# Editing a minibinder against an IPExxxVDY family protein

The target was an IPExxxVDY family protein from a Crocinitomicaceae bacterium.

Target sequence: MKYHLEEEYEYDFELFGISTHEKDYRLCWAINNSLKISLERTSEDVELIFPHQKEKYGKFPVFKFEQNEGLDVYYLVGNKWENSQLIEEQKHVDFFLMIQSNHETKNKIILSKLKEIPFVLSAYEINVKELKSKENLIF

Starting binder sequence: SSLRRRREEYERMNARELYEAYSDLLQEVLEMDLENQWDPFKVKEYVEQMLAILEVLGMEDAVERVRNSKTKEELLAAADEILDRIAERLRQ

Predicted complex (target, then binder):
């Protein structure tokens, strides 16, 4: 009972995949201008050690912005580090945009704004609950 | 000075190399912004190098636009749009 509610609550955020050849700080800055938010680089990256692949390691940048007293939280997270991916089933994604909010996010508007960024090759909505590696997106 | 040496290096670069050099400078400036560690002296140094690249590329209107920027926001918007313009020239 409690654990079922907690699992669904833990993954109750919107997730967008972004593909680009450009660098993380440039994408972050462009998203800030497009969405009128203020993502900033966090002091800690997401670090993973992959089970059964002892030589495989991943370190992924995180940018964060909170507003409305923490009720709206935005993350921009890198998906690729050398030969590693934060979410392995999303090979084409270079960055994830994550939005946690207690009100409905307007996903079509978010996607439209992401696609207007000149160097964004593609952007699309991801059903986070269908990802095998979704616990890697819990910070 | 170190700017003159860098200018000589830029003069020997092809367009792709100049794109990457400019992109790396923009990354450094954006890093200072997005880590909330804006340092006007370091920014001035990076901008002077960007201007040298733009002069080597013959983009004098872009040089003027950067020099006429009055705020951080104007500078970053100009520098970002100019990188797209450099990229367009590579596709020529």
């Amino acid at each position: 009972m409690k654990y079922h509610l907690e699992e669904e609550y833990e993954y109750d955020f919107e997730l967008f995949g972004i593909s680009t050849h450009e660098k993380d700080y440039r994408l972050c800055w462009a998203i800030n201008n497009s969405l009128k938010i203020s993502l900033e680089r966090t002091s800690e990256d997401v670090e993973l050690i992959f089970p059964h692949q002892k030589e495989k390691y991943g370190k992924f940048p995180v940018f964060k912005f909170e507003q409305n007293e923490g009720l709206d939280v935005y993350y921009l997270v890198g998906n690729k580090w050398e030969n590693s991916q934060l979410i392995e089933e999303q090979k084409h994604v270079d960055f994830f945009l994550m939005i946690q909010s207690n009100h409905e996010t307007k996903n079509k508007i978010i996607l439209s704004k992401l696609k207007e960024i000149p160097f964004v090759l593609s952007a699309y909505e991801i059903n986070v609950k269908e990802l095998k590696s979704k616990e890697n997106l819990i910070f | 000075s170190s700017l003159r040496r860098r200018r000589e290096e830029y003069e020997r670069m092809n367009a792709r190399e100049l794109y990457e050099a400019y992109s790396d400078l923009l990354q450094e400036v954006l890093e200072m912004d997005l880590e909330n560690q804006w340092d006007p002296f370091k920014v001035k140094e990076y901008v002077e190098q960007m201007l040298a690249i733009l002069e080597v590329l013959g983009m004098e209107d872009a040089v003027e636009r950067v020099r006429n920027s009055k705020t951080k926001e104007e500078l970053l918007a100009a520098a970002d749009e100019i990188l797209d313009r450099i990229a367009e020239r590579l596709r020529q």

All structures and binding effects described here were computed, and none was measured.

## Round 1: Glu31 to Gln, Asp80 to Glu

These edits ranked far worse than the starting design, which remained the parent. Binder Glu31 had rested against target Tyr25, while Asp80 had touched target Trp29 and held target Arg26 through a salt bridge and a backbone hydrogen bond. The variant could not be placed reliably. A longer acid at 80 may have fitted poorly, but neither edit was tested alone.

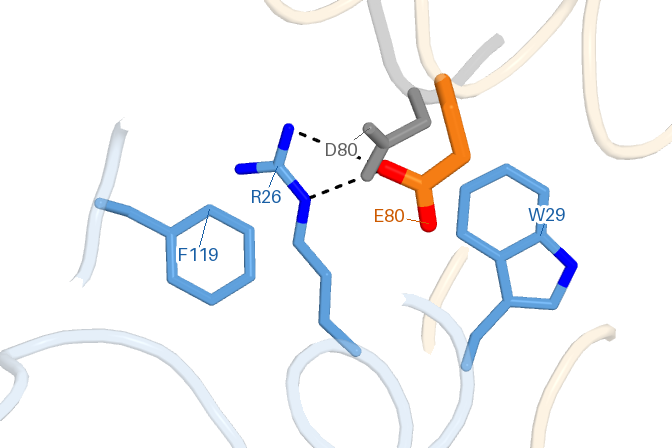
Asp80 to Glu near target Arg26, Trp29 and Phe119, with the old side chain gray, the new one orange and target residues blue. Each close-up shows one of several predicted models, with close polar atoms joined by dashes; the description keeps to bonds found in a majority of the models.

## Round 2: Gln27 to Tyr, Leu30 to Phe

Predicted affinity increased, and this variant became the parent. Like the glutamine, binder Tyr27 lay against target Lys23 and Tyr25 and hydrogen-bonded to target Asp24. Phe30 kept the leucine's contacts with target Tyr25, Arg26 and Trp29. Binder Ala77 now reached Trp29, although Tyr19 and Ser23 lost hydrogen bonds to the target. Together, the rings probably covered this partly aromatic surface more fully.

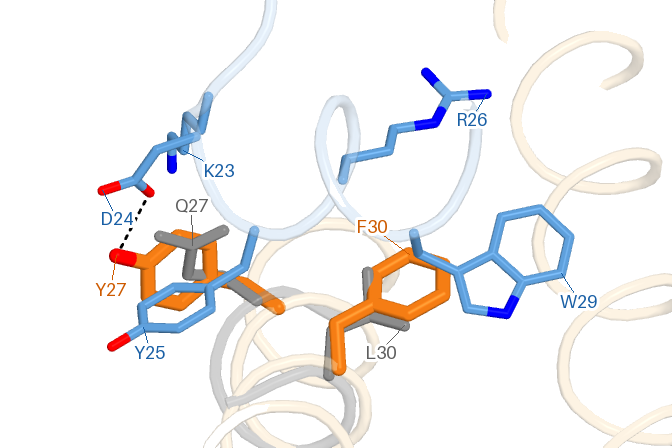
Gln27 to Tyr and Leu30 to Phe beside target Lys23, Asp24, Tyr25, Arg26 and Trp29.

## Round 3: Tyr27 to Glu, Asn36 to Phe

The calculation strongly disfavored this pair. Binder Glu27 hydrogen-bonded to the backbone of target Tyr25 and Arg26, but brought a negative charge near target Asp24. In a binder loop, Phe36 touched target Glu40 without the asparagine's hydrogen bond. Binder Tyr19 and Ser23 regained their hydrogen bonds, while Leu34 lost its backbone bond to target Arg41. Charge repulsion plausibly contributed to the decline.

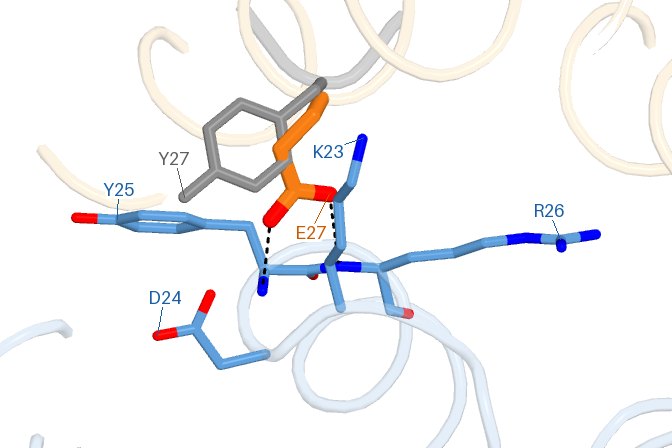
Tyr27 to Glu beside target Lys23, Asp24, Tyr25 and Arg26.

## Round 4: Glu31 to Gln, Glu35 to Lys, Leu76 to Gln, Asp80 to Thr

This variant was expected to be a much weaker binder, and its position on the target was uncertain. In the parent, Glu35 hydrogen-bonded to target Tyr25 and touched Arg41, and Leu76 leaned on target Trp29. The edits put a positive charge where an acid had met arginine, made a hydrophobic contact polar and removed the acid facing target Arg26. Any could have mattered.

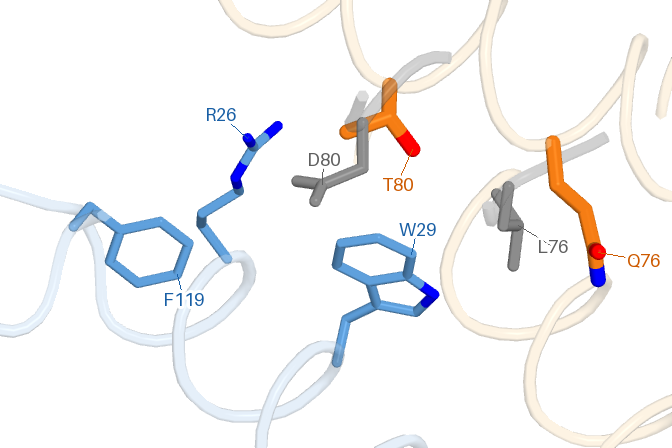
Asp80 to Thr and Leu76 to Gln near target Arg26, Trp29 and Phe119.

## Round 5: Arg4 to Phe

The edit ranked better and was carried forward. Neither side chain at this binder loop position touched the target consistently, so the contacts did not explain the gain.

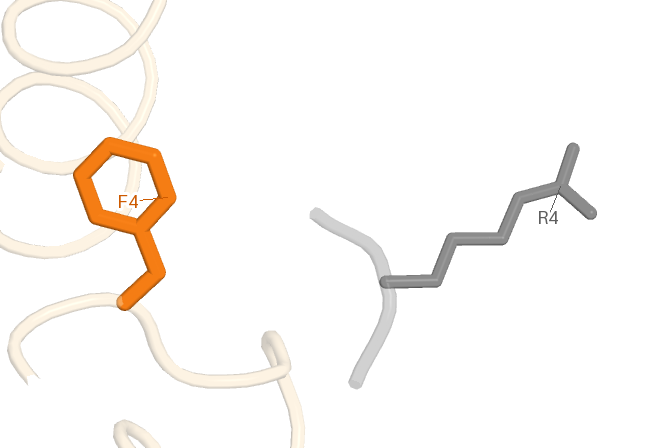
Arg4 to Phe, with the old binder laid onto the new pose and no target residue close enough to draw.

## Round 6: Phe30 to Tyr, Asp33 to Ser, Leu34 to Gln, Asp84 to Asn

Predicted affinity decreased sharply. Binder Tyr30 kept the phenylalanine's neighbors, Ser33 lost a marginal contact with target Trp29, and Asn84 replaced a salt bridge to target Arg26 with a hydrogen bond. Binder Leu34 had nestled against target Tyr25, Cys28 and Trp29; glutamine gave up the latter two, touching Tyr25 and Glu40 and bonding to the Arg41 backbone. Binder Glu35 and Ala77 also lost contacts. Polarity at the hydrophobic site around position 34 was a likely, though unisolated, cause.

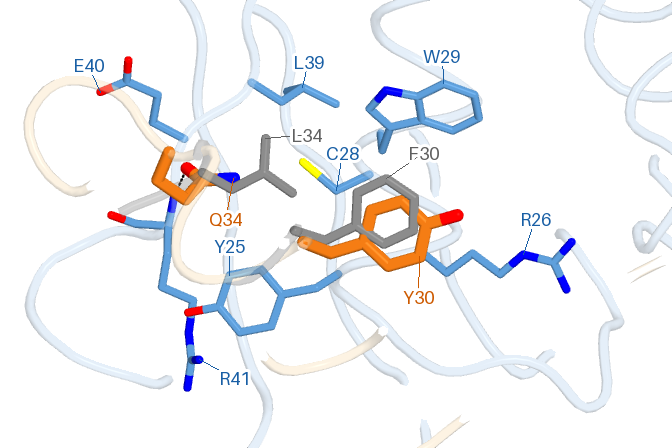
Leu34 to Gln and Phe30 to Tyr among target Tyr25, Arg26, Cys28, Trp29 and Arg41.

## Round 7: Phe30 to Leu, Leu76 to Phe

Together these edits were predicted to be highly damaging. Both positions kept their partners, including target Trp29, but binder Leu34 and Ala77 lost touch with that tryptophan. Moving the ring from 30 to 76 may have disturbed the fit around it.

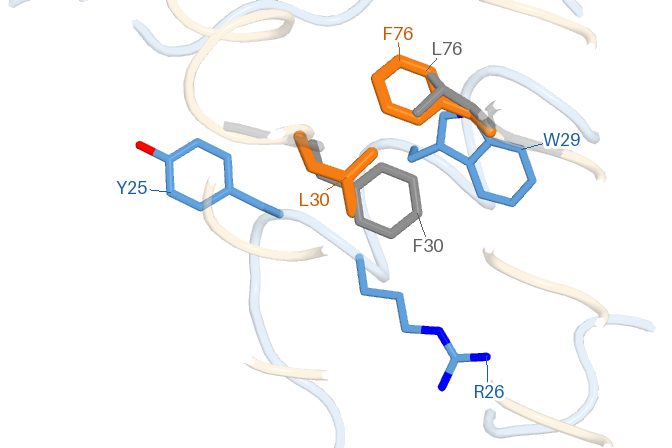
Phe30 to Leu and Leu76 to Phe beside target Tyr25, Arg26 and Trp29.

## Round 8: Asp24 to Glu, Phe30 to Leu, Glu35 to Tyr, Ala77 to Val

The combination ranked far below the parent and yielded no dependable binding arrangement. It lengthened the binder acid paired with target Lys23, replaced the acid bonded to target Tyr25 and reshaped two contacts with target Trp29. These effects could not be separated.

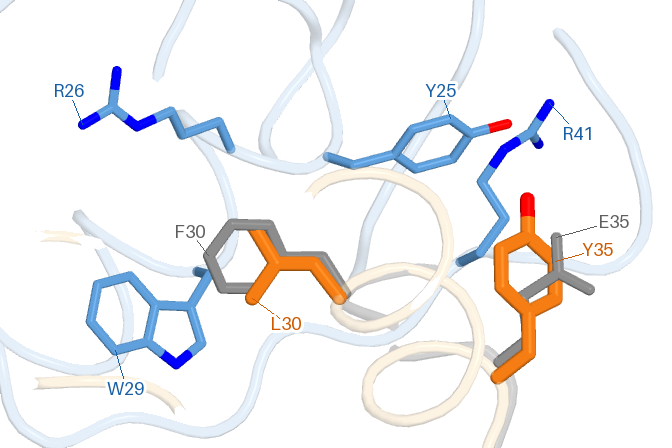
Phe30 to Leu and Glu35 to Tyr near target Tyr25, Arg26, Trp29 and Arg41.

## Round 9: Glu31 to Lys, Ala77 to Lys, Leu83 to Gln, Asp84 to Asn

This variant was expected to be a stronger binder and became the parent. Binder Lys31, Lys77 and Gln83 kept their predecessors' contacts with target Tyr25, Trp29 and Arg26, respectively. Asn84 exchanged the Arg26 salt bridge for a hydrogen bond and also reached target Pro118. Lysine's long hydrocarbon stem can lie along aromatic rings, which may have helped, but no single edit could be credited. Acids at 31 and 84 were evidently dispensable, pointing suspicion toward Asp80 in round 1.

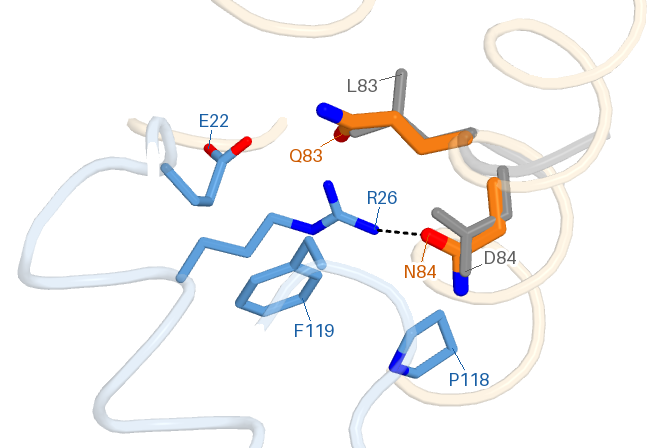
Asp84 to Asn and Leu83 to Gln near target Glu22, Arg26, Pro118 and Phe119.

## Round 10: Ser23 to Asn, Phe30 to Ile, Leu34 to Arg, Lys77 to Glu

These edits were heavily disfavored by the calculation, which found no convincing complex. Binder Ser23 had only grazed target Glu22, whereas Phe30, Leu34 and Lys77 had all met target Trp29. Leu34 also reached target Cys28 and Phe63, so a charged arginine probably suited its site poorly.

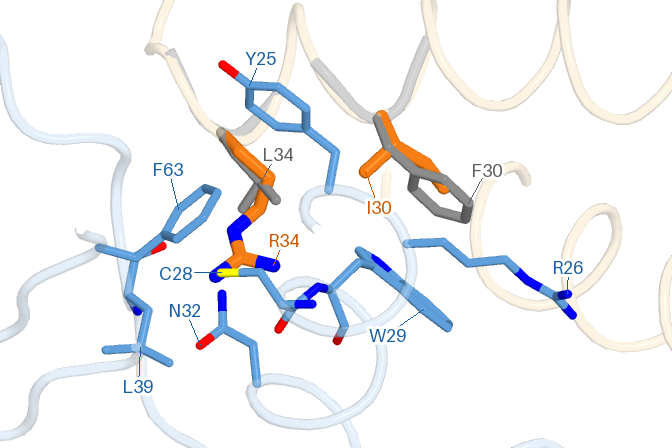
Leu34 to Arg and Phe30 to Ile near target Tyr25, Cys28, Trp29 and Phe63, with the variant laid onto the earlier design's pose.

## Round 11: Asn36 to His

The edit was predicted to be tolerated, with no clear gain, so the parent was kept. Histidine preserved the hydrogen bond to target Glu40 and also lay against it, suggesting that either polar side chain could serve.

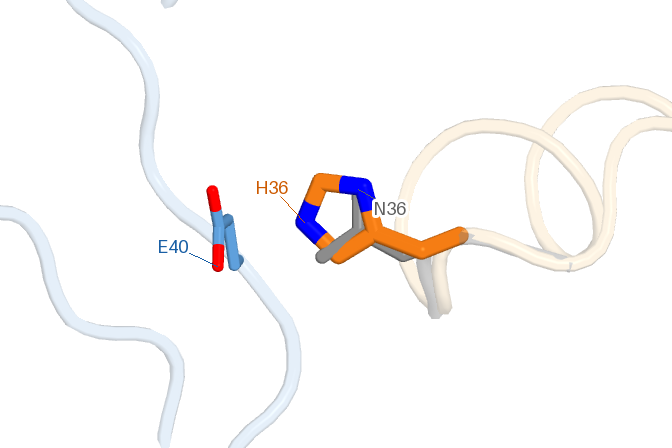
Asn36 to His beside target Glu40.

## Round 12: Phe30 to Met, Asn84 to Ile

Predicted affinity was essentially unchanged, and neither edit was retained. Binder Met30 touched target Arg26 and Trp29 but not Tyr25, Ile84 kept only target Pro118, and Lys77 left Trp29. Binder Leu26 and Asp80 gained contacts with Arg26, and Gln83 hydrogen-bonded to it, perhaps offsetting the losses.

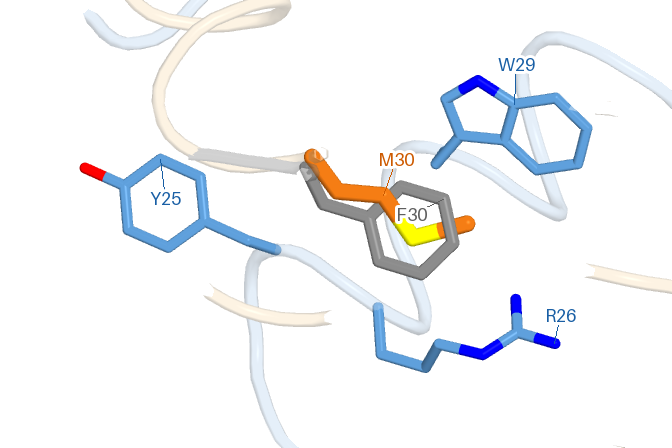
Phe30 to Met beside target Tyr25, Arg26 and Trp29.

## Round 13: Leu34 to Ile

This variant ranked level with the parent and did not replace it. Isoleucine kept target Tyr25, Cys28, Trp29 and Phe63 and added Glu40. The backbone hydrogen bond to target Arg41 disappeared, as did binder Glu35's contact with that arginine. Hydrophobic filling therefore seemed more important here than the bond.

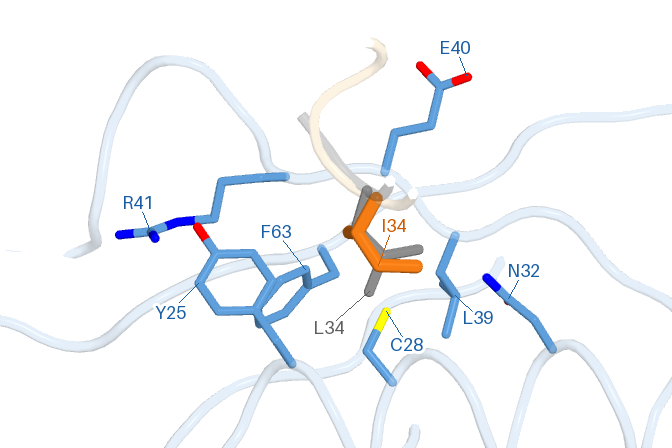
Leu34 to Ile among target Tyr25, Cys28, Glu40, Arg41 and Phe63.

## Round 14: Gln83 to Arg

This single edit was predicted to be severely damaging. Binder Arg83 formed a salt bridge with target Glu22 but placed its positive charge near target Arg26. Binder Asp80 lost its backbone hydrogen bond to Arg26, Lys77 left target Trp29, and Asn84 left target Pro118. Repulsion and the disturbed contacts apparently outweighed the new bridge.

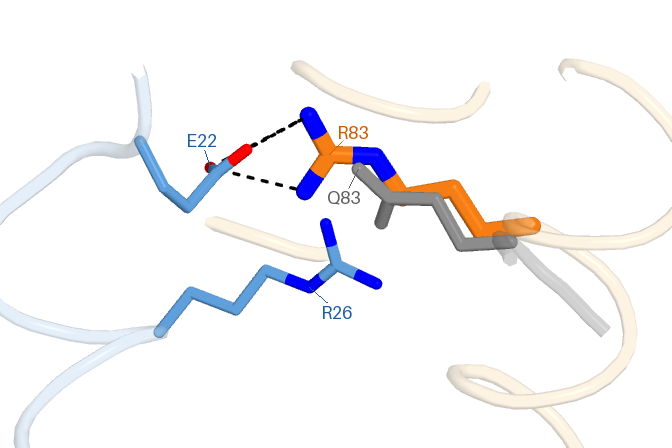
Gln83 to Arg beside target Glu22 and Arg26.

## Round 15: Phe30 to His, Glu35 to Ser

The pair ranked much worse, and no trustworthy placement emerged. Histidine offered a smaller, more polar ring to target Tyr25, Arg26 and Trp29, while serine was probably too short to reproduce glutamate's contacts with target Tyr25 and Arg41.

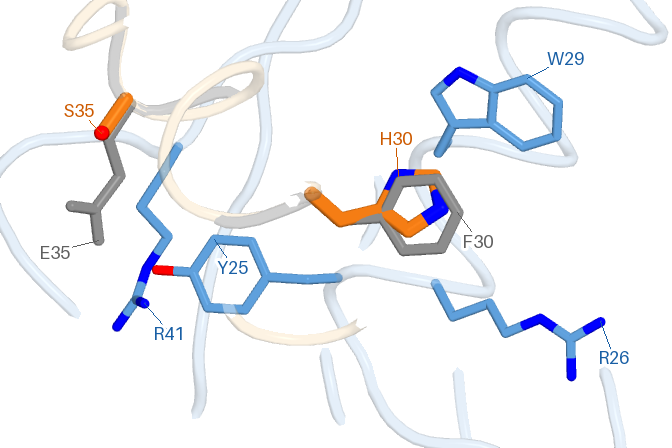
Phe30 to His and Glu35 to Ser near target Tyr25, Arg26, Trp29 and Arg41, with the variant laid onto the earlier design's pose.

## Round 16: Tyr19 to Arg, Leu34 to Met, Leu76 to Met, Asp80 to His

Predicted affinity decreased greatly, and the modelled complex was unreliable. Binder Tyr19 had only brushed target Glu22 and Arg26, and both methionines preserved hydrophobic character at positions that had met target Trp29. Losing Asp80's salt bridge to Arg26 was a plausible cause, though not an isolated one.

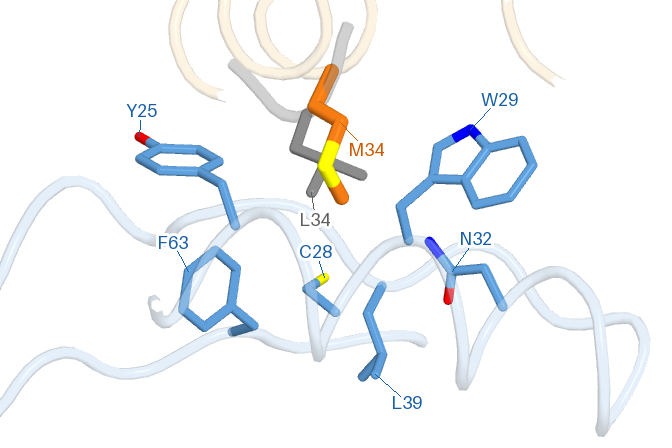
Leu34 to Met among target Tyr25, Cys28, Trp29 and Phe63.

## The final design

The best design came from round 9 and carried Arg4 to Phe, Gln27 to Tyr, Leu30 to Phe, Glu31 to Lys, Ala77 to Lys, Leu83 to Gln and Asp84 to Asn. It ranked far better than the start, and its interface was predicted with confidence.

Final binder sequence: SSLFRRREEYERMNARELYEAYSDLLYEVFKMDLENQWDPFKVKEYVEQMLAILEVLGMEDAVERVRNSKTKEELLKAADEIQNRIAERLRQ

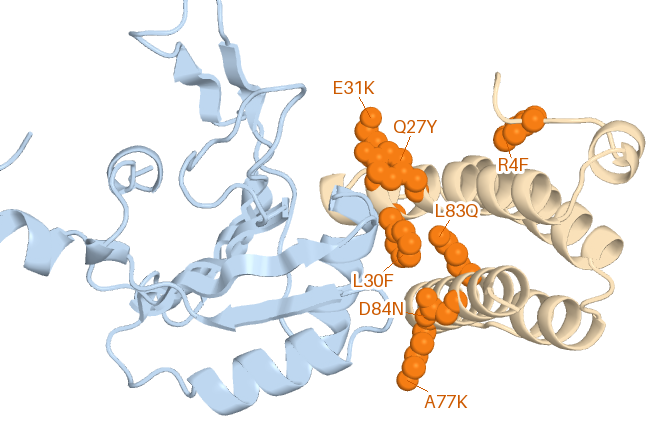
The final complex, with the target pale blue, the binder pale orange and side chains that differ from the start as orange spheres.

## What the predictions favored

The binder's second and fifth helices carried the interface, centered on target Tyr25, Arg26 and Trp29. On the second, the predictions favored tyrosine at 27 with phenylalanine at 30, and leucine or isoleucine at 34. Methionine at 30 was tolerated alongside Ile84. Around this core, the best design kept Asp24 opposite target Lys23, with Lys31 and Glu35 against target Tyr25. In the adjoining loop, asparagine or histidine at 36 suited target Glu40.

On the fifth helix, the favored arrangement set Leu76 and Lys77 against target Trp29, and Asp80 with neutral Gln83 and Asn84 around target Arg26. Every variant replacing Glu35, Leu76 or Asp80 ranked far worse, though always with other edits present. The predictions argued most directly against arginine at binder position 83, near target Arg26. More tentatively, they argued against an acid at 27, near target Asp24, and against polar or charged side chains at 30 and 34.